Fitting a nanobody to a DUF4440 protein

The surface this nanobody covers is a stretch of beta sheet bordered by helices and loops, where hydrophobic side chains mix with charged ones. It belongs to a DUF4440 domain-containing protein from Microbacterium. All structures and binding effects here are computed, and none has been measured.

Target sequence: MIDTITDVADRIRDAEIALLTSSVRQDARRLRELLHPDFTEIGRSGRMWTRADLLVDLVEEPTRATPDTDEWTFQPLGADAVLVTFRVIAGSRISRHSSIWDTTGDEPTLRFHQGTDLSDGTRP

Starting nanobody: EVQLVESGGGLVQPGRSLTLSCAASGFTFSNKDMGWYRQAPGKQRELVAAIYGSSTNYADSVKGRFTISRDNAKNSIYLQMNSLRPEDTALYYCAAHFSLASPEYWGQGTQVTVSS

The predicted pose of the binder on its target:
């Protein structure tokens, strides 16, 4: 069997959307399956978050609708990782995100994430 | 559900002080990454101050004049604004930051107007 970049990209896109979905975000078992043990994130305030931090933080998050996404890109970084970028649209709020996914195992795991708000000053 | 209620804004003369308060509910508050943002008409929203545990971060334009603090017993953060300038005029928002592509949660804001 040969995984194409399209097949890997589809699995990664599904996993990213799952991580945006409240039922997954509130489920510690699912988070451990999707997040690499060494996962880190740079938060919006500049805080560094670990997987352990997320597992505590996200399971307490109130339920909300899954936001829309678009402008997906997928760039292999050698055989073992994929750089992903996409937009998240939550009402009038838009942000752009970058992620690095580890593809060495049977299922991809999120290794790194950072998001940036697209505030443009034309909105209150 | 997450609720953030800002208060303490108003009209003040340059050089005066104000304290903003933000009461939070609907999430585990202790040590949550929290911040104050502001937006003046026609400008982009900007982070003013953030607090995470005992760590703080400030925009360069407010360093030495503004202080963020936290009271976990009252589920509140505060912004002490000293030596106010007309350039500080803005709608000020309290925000709670959740990780991993979460939308920011923030309140309706409280207006600060610094004018002679």
């Amino acid at each position: 069997m040969i995984d194409t970049i399209t097949d890997v990209a589809d699995r990664i896109r599904d996993a990213e959307i799952a991580l945006l979905t409240s039922s997954v975000r509130q489920d510690a078992r699912r988070l451990r399956e999707l997040l690499h043990p060494d996962f880190t994130e740079i938060g919006r305030s500049g805080r560094m978050w670990t997987r352990a931090d997320l597992l505590v933080d996200l399971v307490e998050e109130p339920t909300r609708a899954t936001p829309d996404t678009d402008e997906w890109t997928f760039q292999p970084l050698g055989a073992d990782a994929v750089l992903v970028t996409f937009r998240v649209i939550a009402g009038s709020r838009i942000s752009r995100h970058s992620s690095i996914w580890d593809t060495t195992g049977d299922e991809p795991t999120l290794r790194f994430h950072q998001g940036t708000d697209l505030s443009d000053g034309t909105r209150p | 559900e997450v609720q953030l209620v800002e208060s303490g804004g108003g009209l003040v003369q340059p050089g005066r002080s104000l304290t903003l308060s933000c009461a939070a509910s609907g999430f585990t508050f202790s040590n949550k990454d929290m911040g104050w943002y502001r937006q003046a008409p026609g400008k982009q929203r900007e982070l003013v101050a953030a607090i995470y545990g005992s760590s703080t971060n400030y925009a360069d334009s407010v360093k030495g004049r503004f202080t963020i603090s936290r009271d976990n017993a009252k589920n509140s953060i505060y912004l002490q604004m000293n030596s106010l300038r007309p350039e500080d005029t803005a709608l000020y928002y309290c925000a709670a930051h959740f990780s991993l592509a979460s939308p920011e949660y923030w309140g309706q804001g409280t207006q600060v107007t610094v004018s002679s």

Numbering is sequential along each chain, with no antibody scheme. Each trial makes substitutions in the current lead, initially the starting nanobody, and is compared with it.

Trial 1 makes S99R and L100R in the binder's CDR3 loop. S99 touches target W49 and L54 and hydrogen bonds to D57, while L100 rests against target L19, L54, L58 and H113. The pair is predicted to impair binding severely. No reliable pose emerges, but two long, positive side chains probably suit this partly hydrophobic site near target R25 poorly.

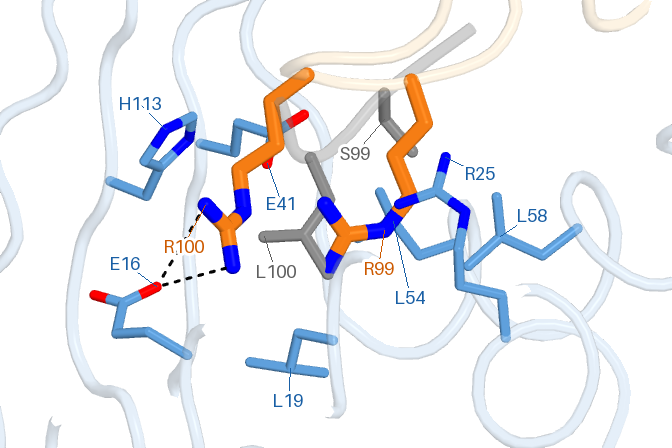
S99R and L100R near target L19, R25, E41 and L54, with old side chains gray, new ones orange and target residues blue. Throughout, dashed lines are the polar contacts of just the one model drawn; the description keeps to bonds found in a majority of the models.

Trial 2 tries H97L in CDR3, where the histidine only grazes target R44, S45 and W49. The variant is a better predicted binder and becomes the current lead. Leucine settles against target S45, as does binder Y52, so a closer local fit may outweigh the contacts lost by binder S99 and L100.

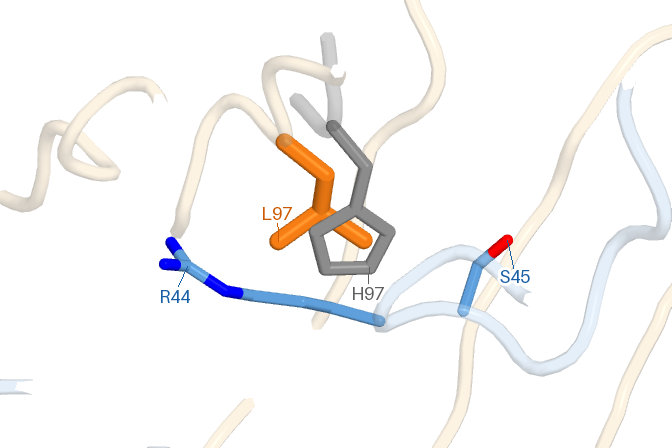
Binder H97L beside target R44 and S45.

In trial 3, F98K replaces a CDR3 ring lying against target E61 and P62. It scores far below the current lead and cannot be placed with confidence. Although the nearby glutamate might seem to invite lysine, this spot probably needs a broad aromatic surface more than an opposite charge.

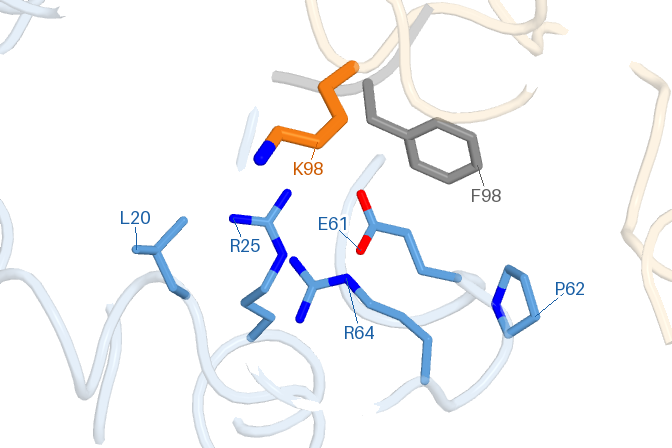
F98K laid onto the earlier design's pose, near target E61, P62 and R64.

Trial 4 combines P103G and E104S in CDR3. The proline contacts target P67, V88 and A90, and the glutamate forms salt bridges with target R44 and R93 but sits near the negative D117. Predicted binding is about the same, so the current lead stays. Both smaller residues nearly lose touch with the target. Relief of charge repulsion, plus renewed hydrogen bonds from binder S99 to target D57, may compensate.

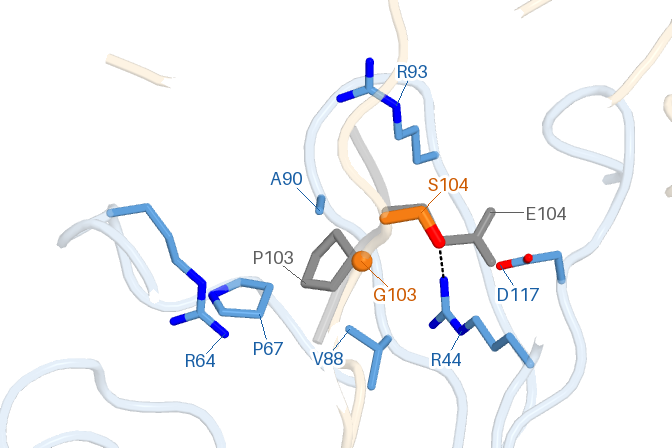
P103G and E104S among target R44, V88, A90, R93 and D117.

Trial 5 pairs L100N with A101H. In the current lead, L100 touches target L19, F39 and L54, and A101 touches the target's H97. This variant is inferior by the score. The pose shifts, with asparagine hydrogen bonding to target E41, I42 and R44 and histidine reaching target L19, L20, E41 and H113. The new bonds apparently do not repay the lost leucine packing, though either substitution could be responsible.

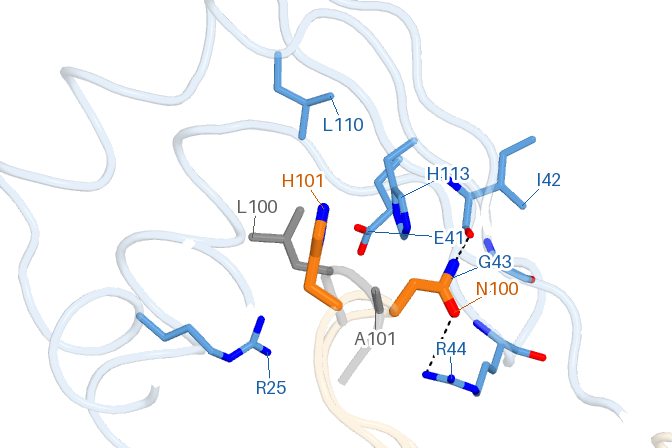
L100N and A101H with target E41, I42, R44 and H113.

Trial 6 changes that same leucine with L100E and adds S102W, replacing a CDR3 serine that hydrogen bonds to target R64 and, through its backbone, R44. The result is a much poorer predicted binder, with no dependable pose. Burying a charge, crowding in a tryptophan, or both could explain it.

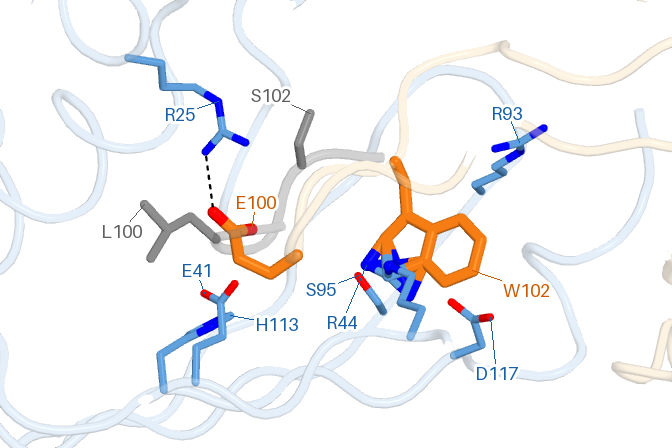
L100E and S102W near target R25, E41, R44 and R93.

Trial 7 makes D33Y in CDR1 and A101L in CDR3. The aspartate hydrogen bonds to target S45 and pairs with R47, while the alanine sits against target H97. Together they score far below the current lead. The model cannot settle on a pose, leaving a lost salt bridge and excess bulk against the sheet as plausible causes.

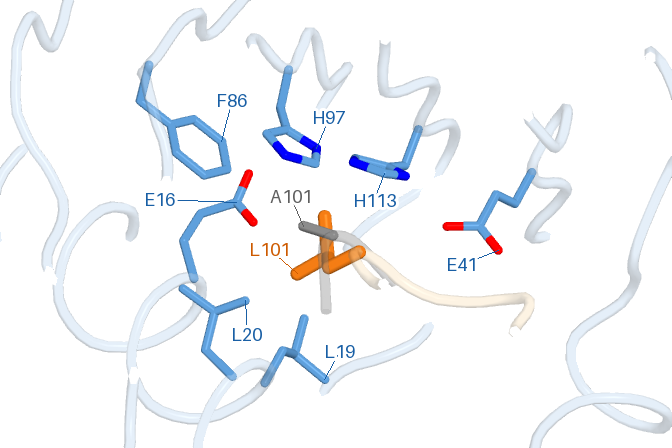
A101L among target L19, L20, F86 and H97.

Trial 8 revisits that aspartate beside target S45 and R47 with D33E, and adds S55D at a CDR2 position with no consistent contact. The pair is predicted to improve binding, and both substitutions carry forward. E33 keeps the aspartate's partners and also reaches target W49, while D55 forms its own salt bridge with target R47. Flanking this arginine with acids likely helps, although the two contributions cannot be separated.

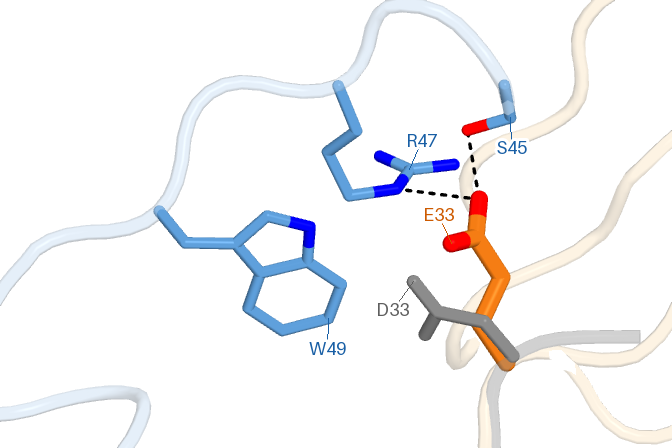
D33E beside target S45, R47 and W49.

Trial 9 combines N57L in CDR2 with L100T. The asparagine hydrogen bonds to the backbone of target S45, and the leucine lies against target F39 and L54. The variant is a poorer predicted binder. L57 touches target R47, T100 contacts target G43 and R44 instead of the hydrophobic patch, and binder A101 leaves target F86 and H97. Threonine may be too short and polar to hold the loop in place.

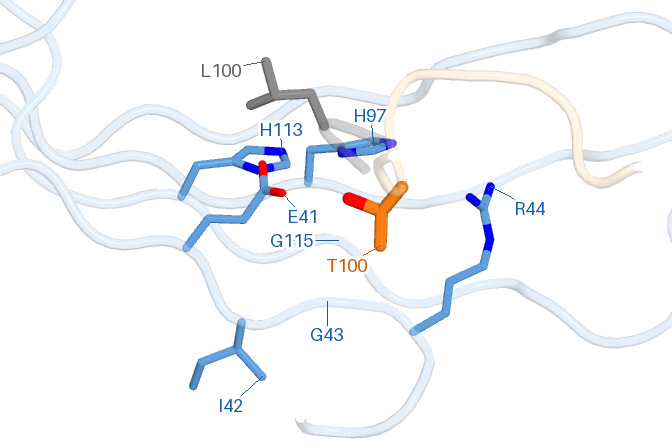
L100T near target E41, G43 and R44, with the old binder laid onto the new pose.

Trial 10 makes N57I alone, again replacing the asparagine bonded to target S45. It scores about level with the current lead and is not kept. Isoleucine exchanges the hydrogen bond for packing against target R47. This tolerance of a hydrophobic residue suggests that L100T was the main liability in trial 9.

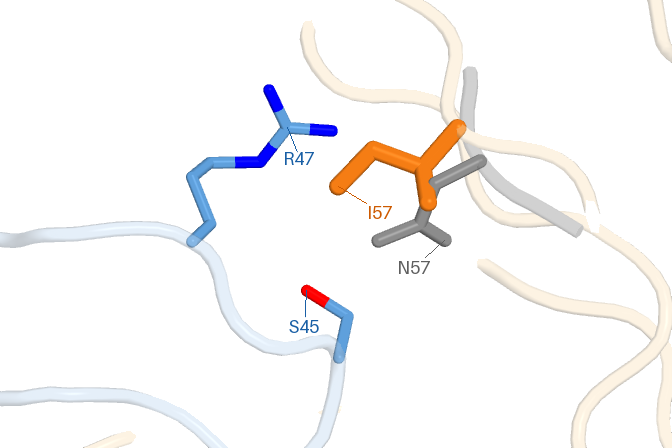
N57I beside target S45 and R47.

In trial 11, A50L enlarges a CDR2 residue that just brushes target S45. The substitution is predicted to impair binding. Leucine makes fuller contact with that serine, but binder L47 and N57 lose theirs, so the added bulk probably disturbs the surrounding fit.

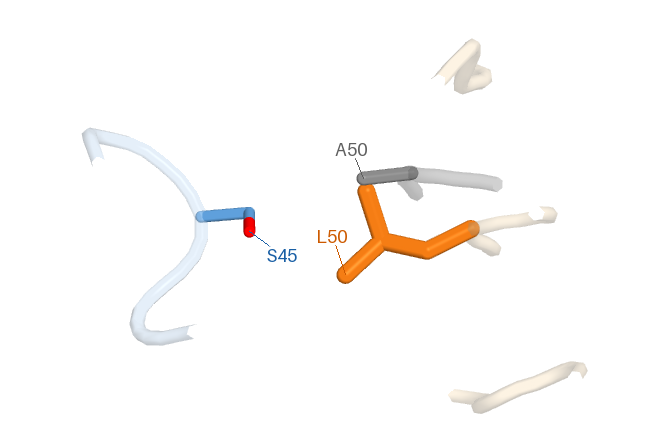
A50L next to target S45.

Trial 12 brings together N31F in CDR1 and P103K. The asparagine only skims target D57 and E60, whereas the proline nestles against target P67, V88 and A90. By the score, the pair is inferior. Phenylalanine finds target V56, but lysine has no lasting contact, and binder L100, A101 and S102 lose interactions. Since glycine was tolerated here in trial 4, lysine's length or charge may matter more than losing proline, though N31F could also contribute.

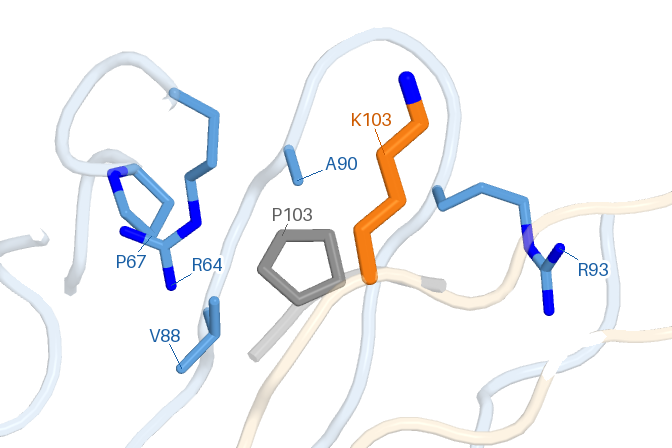
P103K among target P67, V88, A90 and R93.

Trial 13 tests T28H in CDR1, where threonine leans on target E60. Predicted binding is essentially unchanged, and the threonine stays. Histidine keeps the contact and adds a hydrogen bond to that glutamate, perhaps worth little because water competes for it.

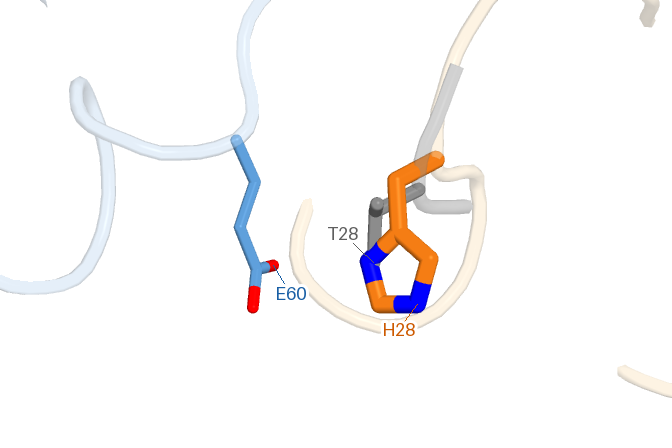
T28H beside target E60.

Trial 14 makes S99L. In the current lead, this serine engages the target only through a backbone hydrogen bond to R25. The variant scores above it and takes its place. Leucine preserves that bond and packs against target E41, W49, L54 and D57. The gain belongs to this single substitution and likely comes from filling space that serine left open.

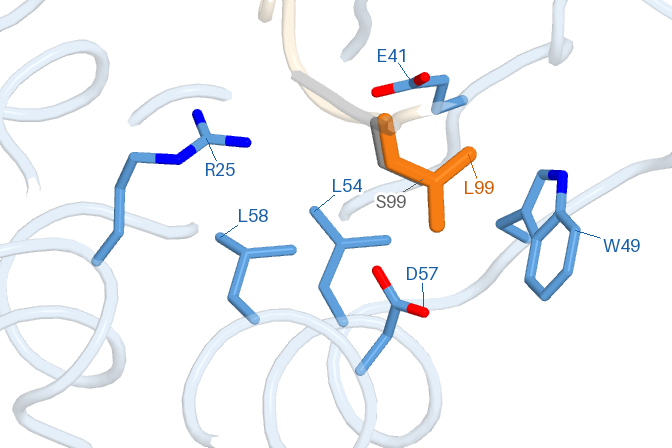
S99L among target R25, E41, W49, L54 and D57.

Trial 15 pairs S30R in CDR1 with E104N. The serine has no regular partner, while the glutamate forms a salt bridge with target R44 and lies close to the like-charged D117. This variant is superior by the score and becomes the current lead. R30 makes a salt bridge with target E60, and N104 hydrogen bonds to target R44 and D117, plus R93 through its backbone. The benefit could come from the new charge pair, from turning repulsion into a hydrogen bond, or from both.

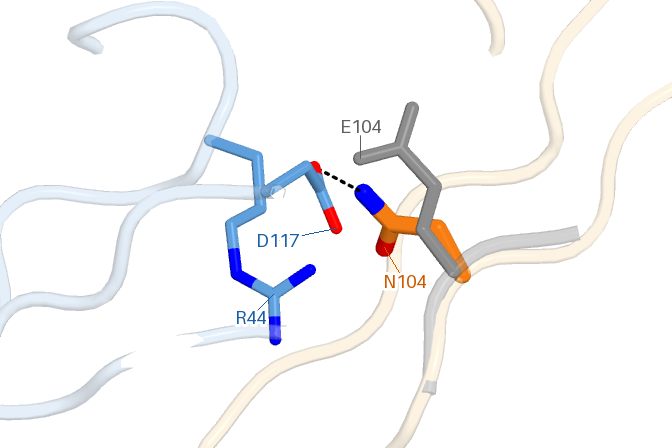
E104N with target R44 and D117.

Trial 16 tries F98W on the ring resting against target E61. The variant is a comparable predicted binder, so phenylalanine remains. Tryptophan covers target P62 as well, while neighboring binder residues gain some contacts and lose others. Alongside F98K, this suggests that an aromatic ring matters here but extra size adds little.

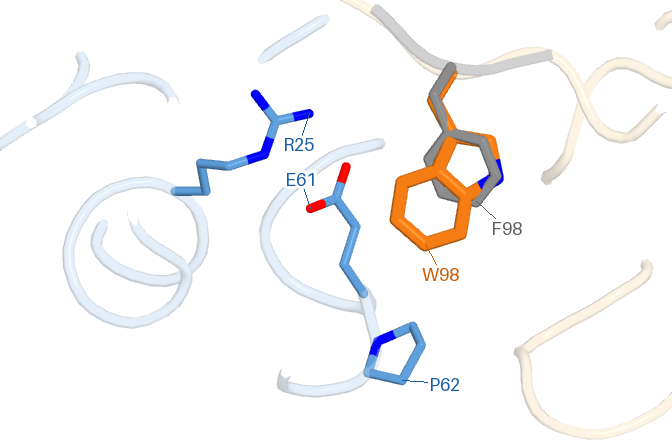
F98W near target R25, E61 and P62.

The best design overall comes from trial 15 and carries S30R, D33E, S55D, H97L, S99L and E104N. It is a far better predicted binder than the start, with a confidently modelled interface.

Final nanobody: EVQLVESGGGLVQPGRSLTLSCAASGFTFRNKEMGWYRQAPGKQRELVAAIYGSDTNYADSVKGRFTISRDNAKNSIYLQMNSLRPEDTALYYCAALFLLASPNYWGQGTQVTVSS

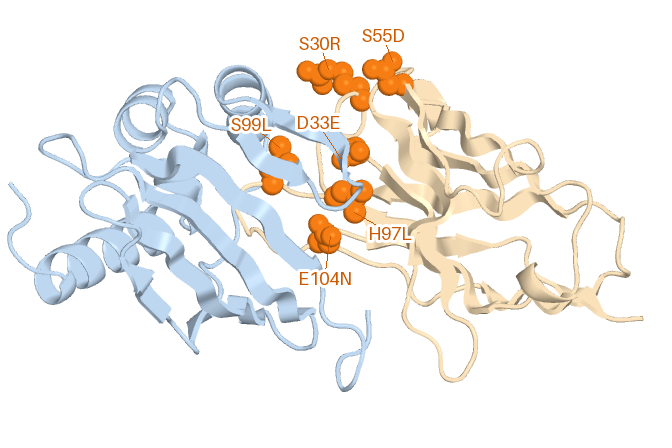
The whole final complex, with the target pale blue, the binder pale orange and side chains that differ from the start as orange spheres.

Against this target, the predictions favor a hydrophobic core in CDR3: leucine at 97, an aromatic ring at 98 against target E61, leucine at 99 against target W49 and L54, and leucine at 100 against target L35, F39 and L54. Small side chains at binder 101 and 102 look safest, though larger ones were tried only in pairs. Around that core, the predictions favor acids at binder 33 and 55 for target R47, arginine at 30 for target E60, and a neutral amide at 104 between target R44 and D117, all likewise supported by paired substitutions. Binder positions 28 and 57 appear more forgiving. The predictions argue against charges at binder 98 through 100, polar replacements for L100, bulk at 50 and probably lysine at 103.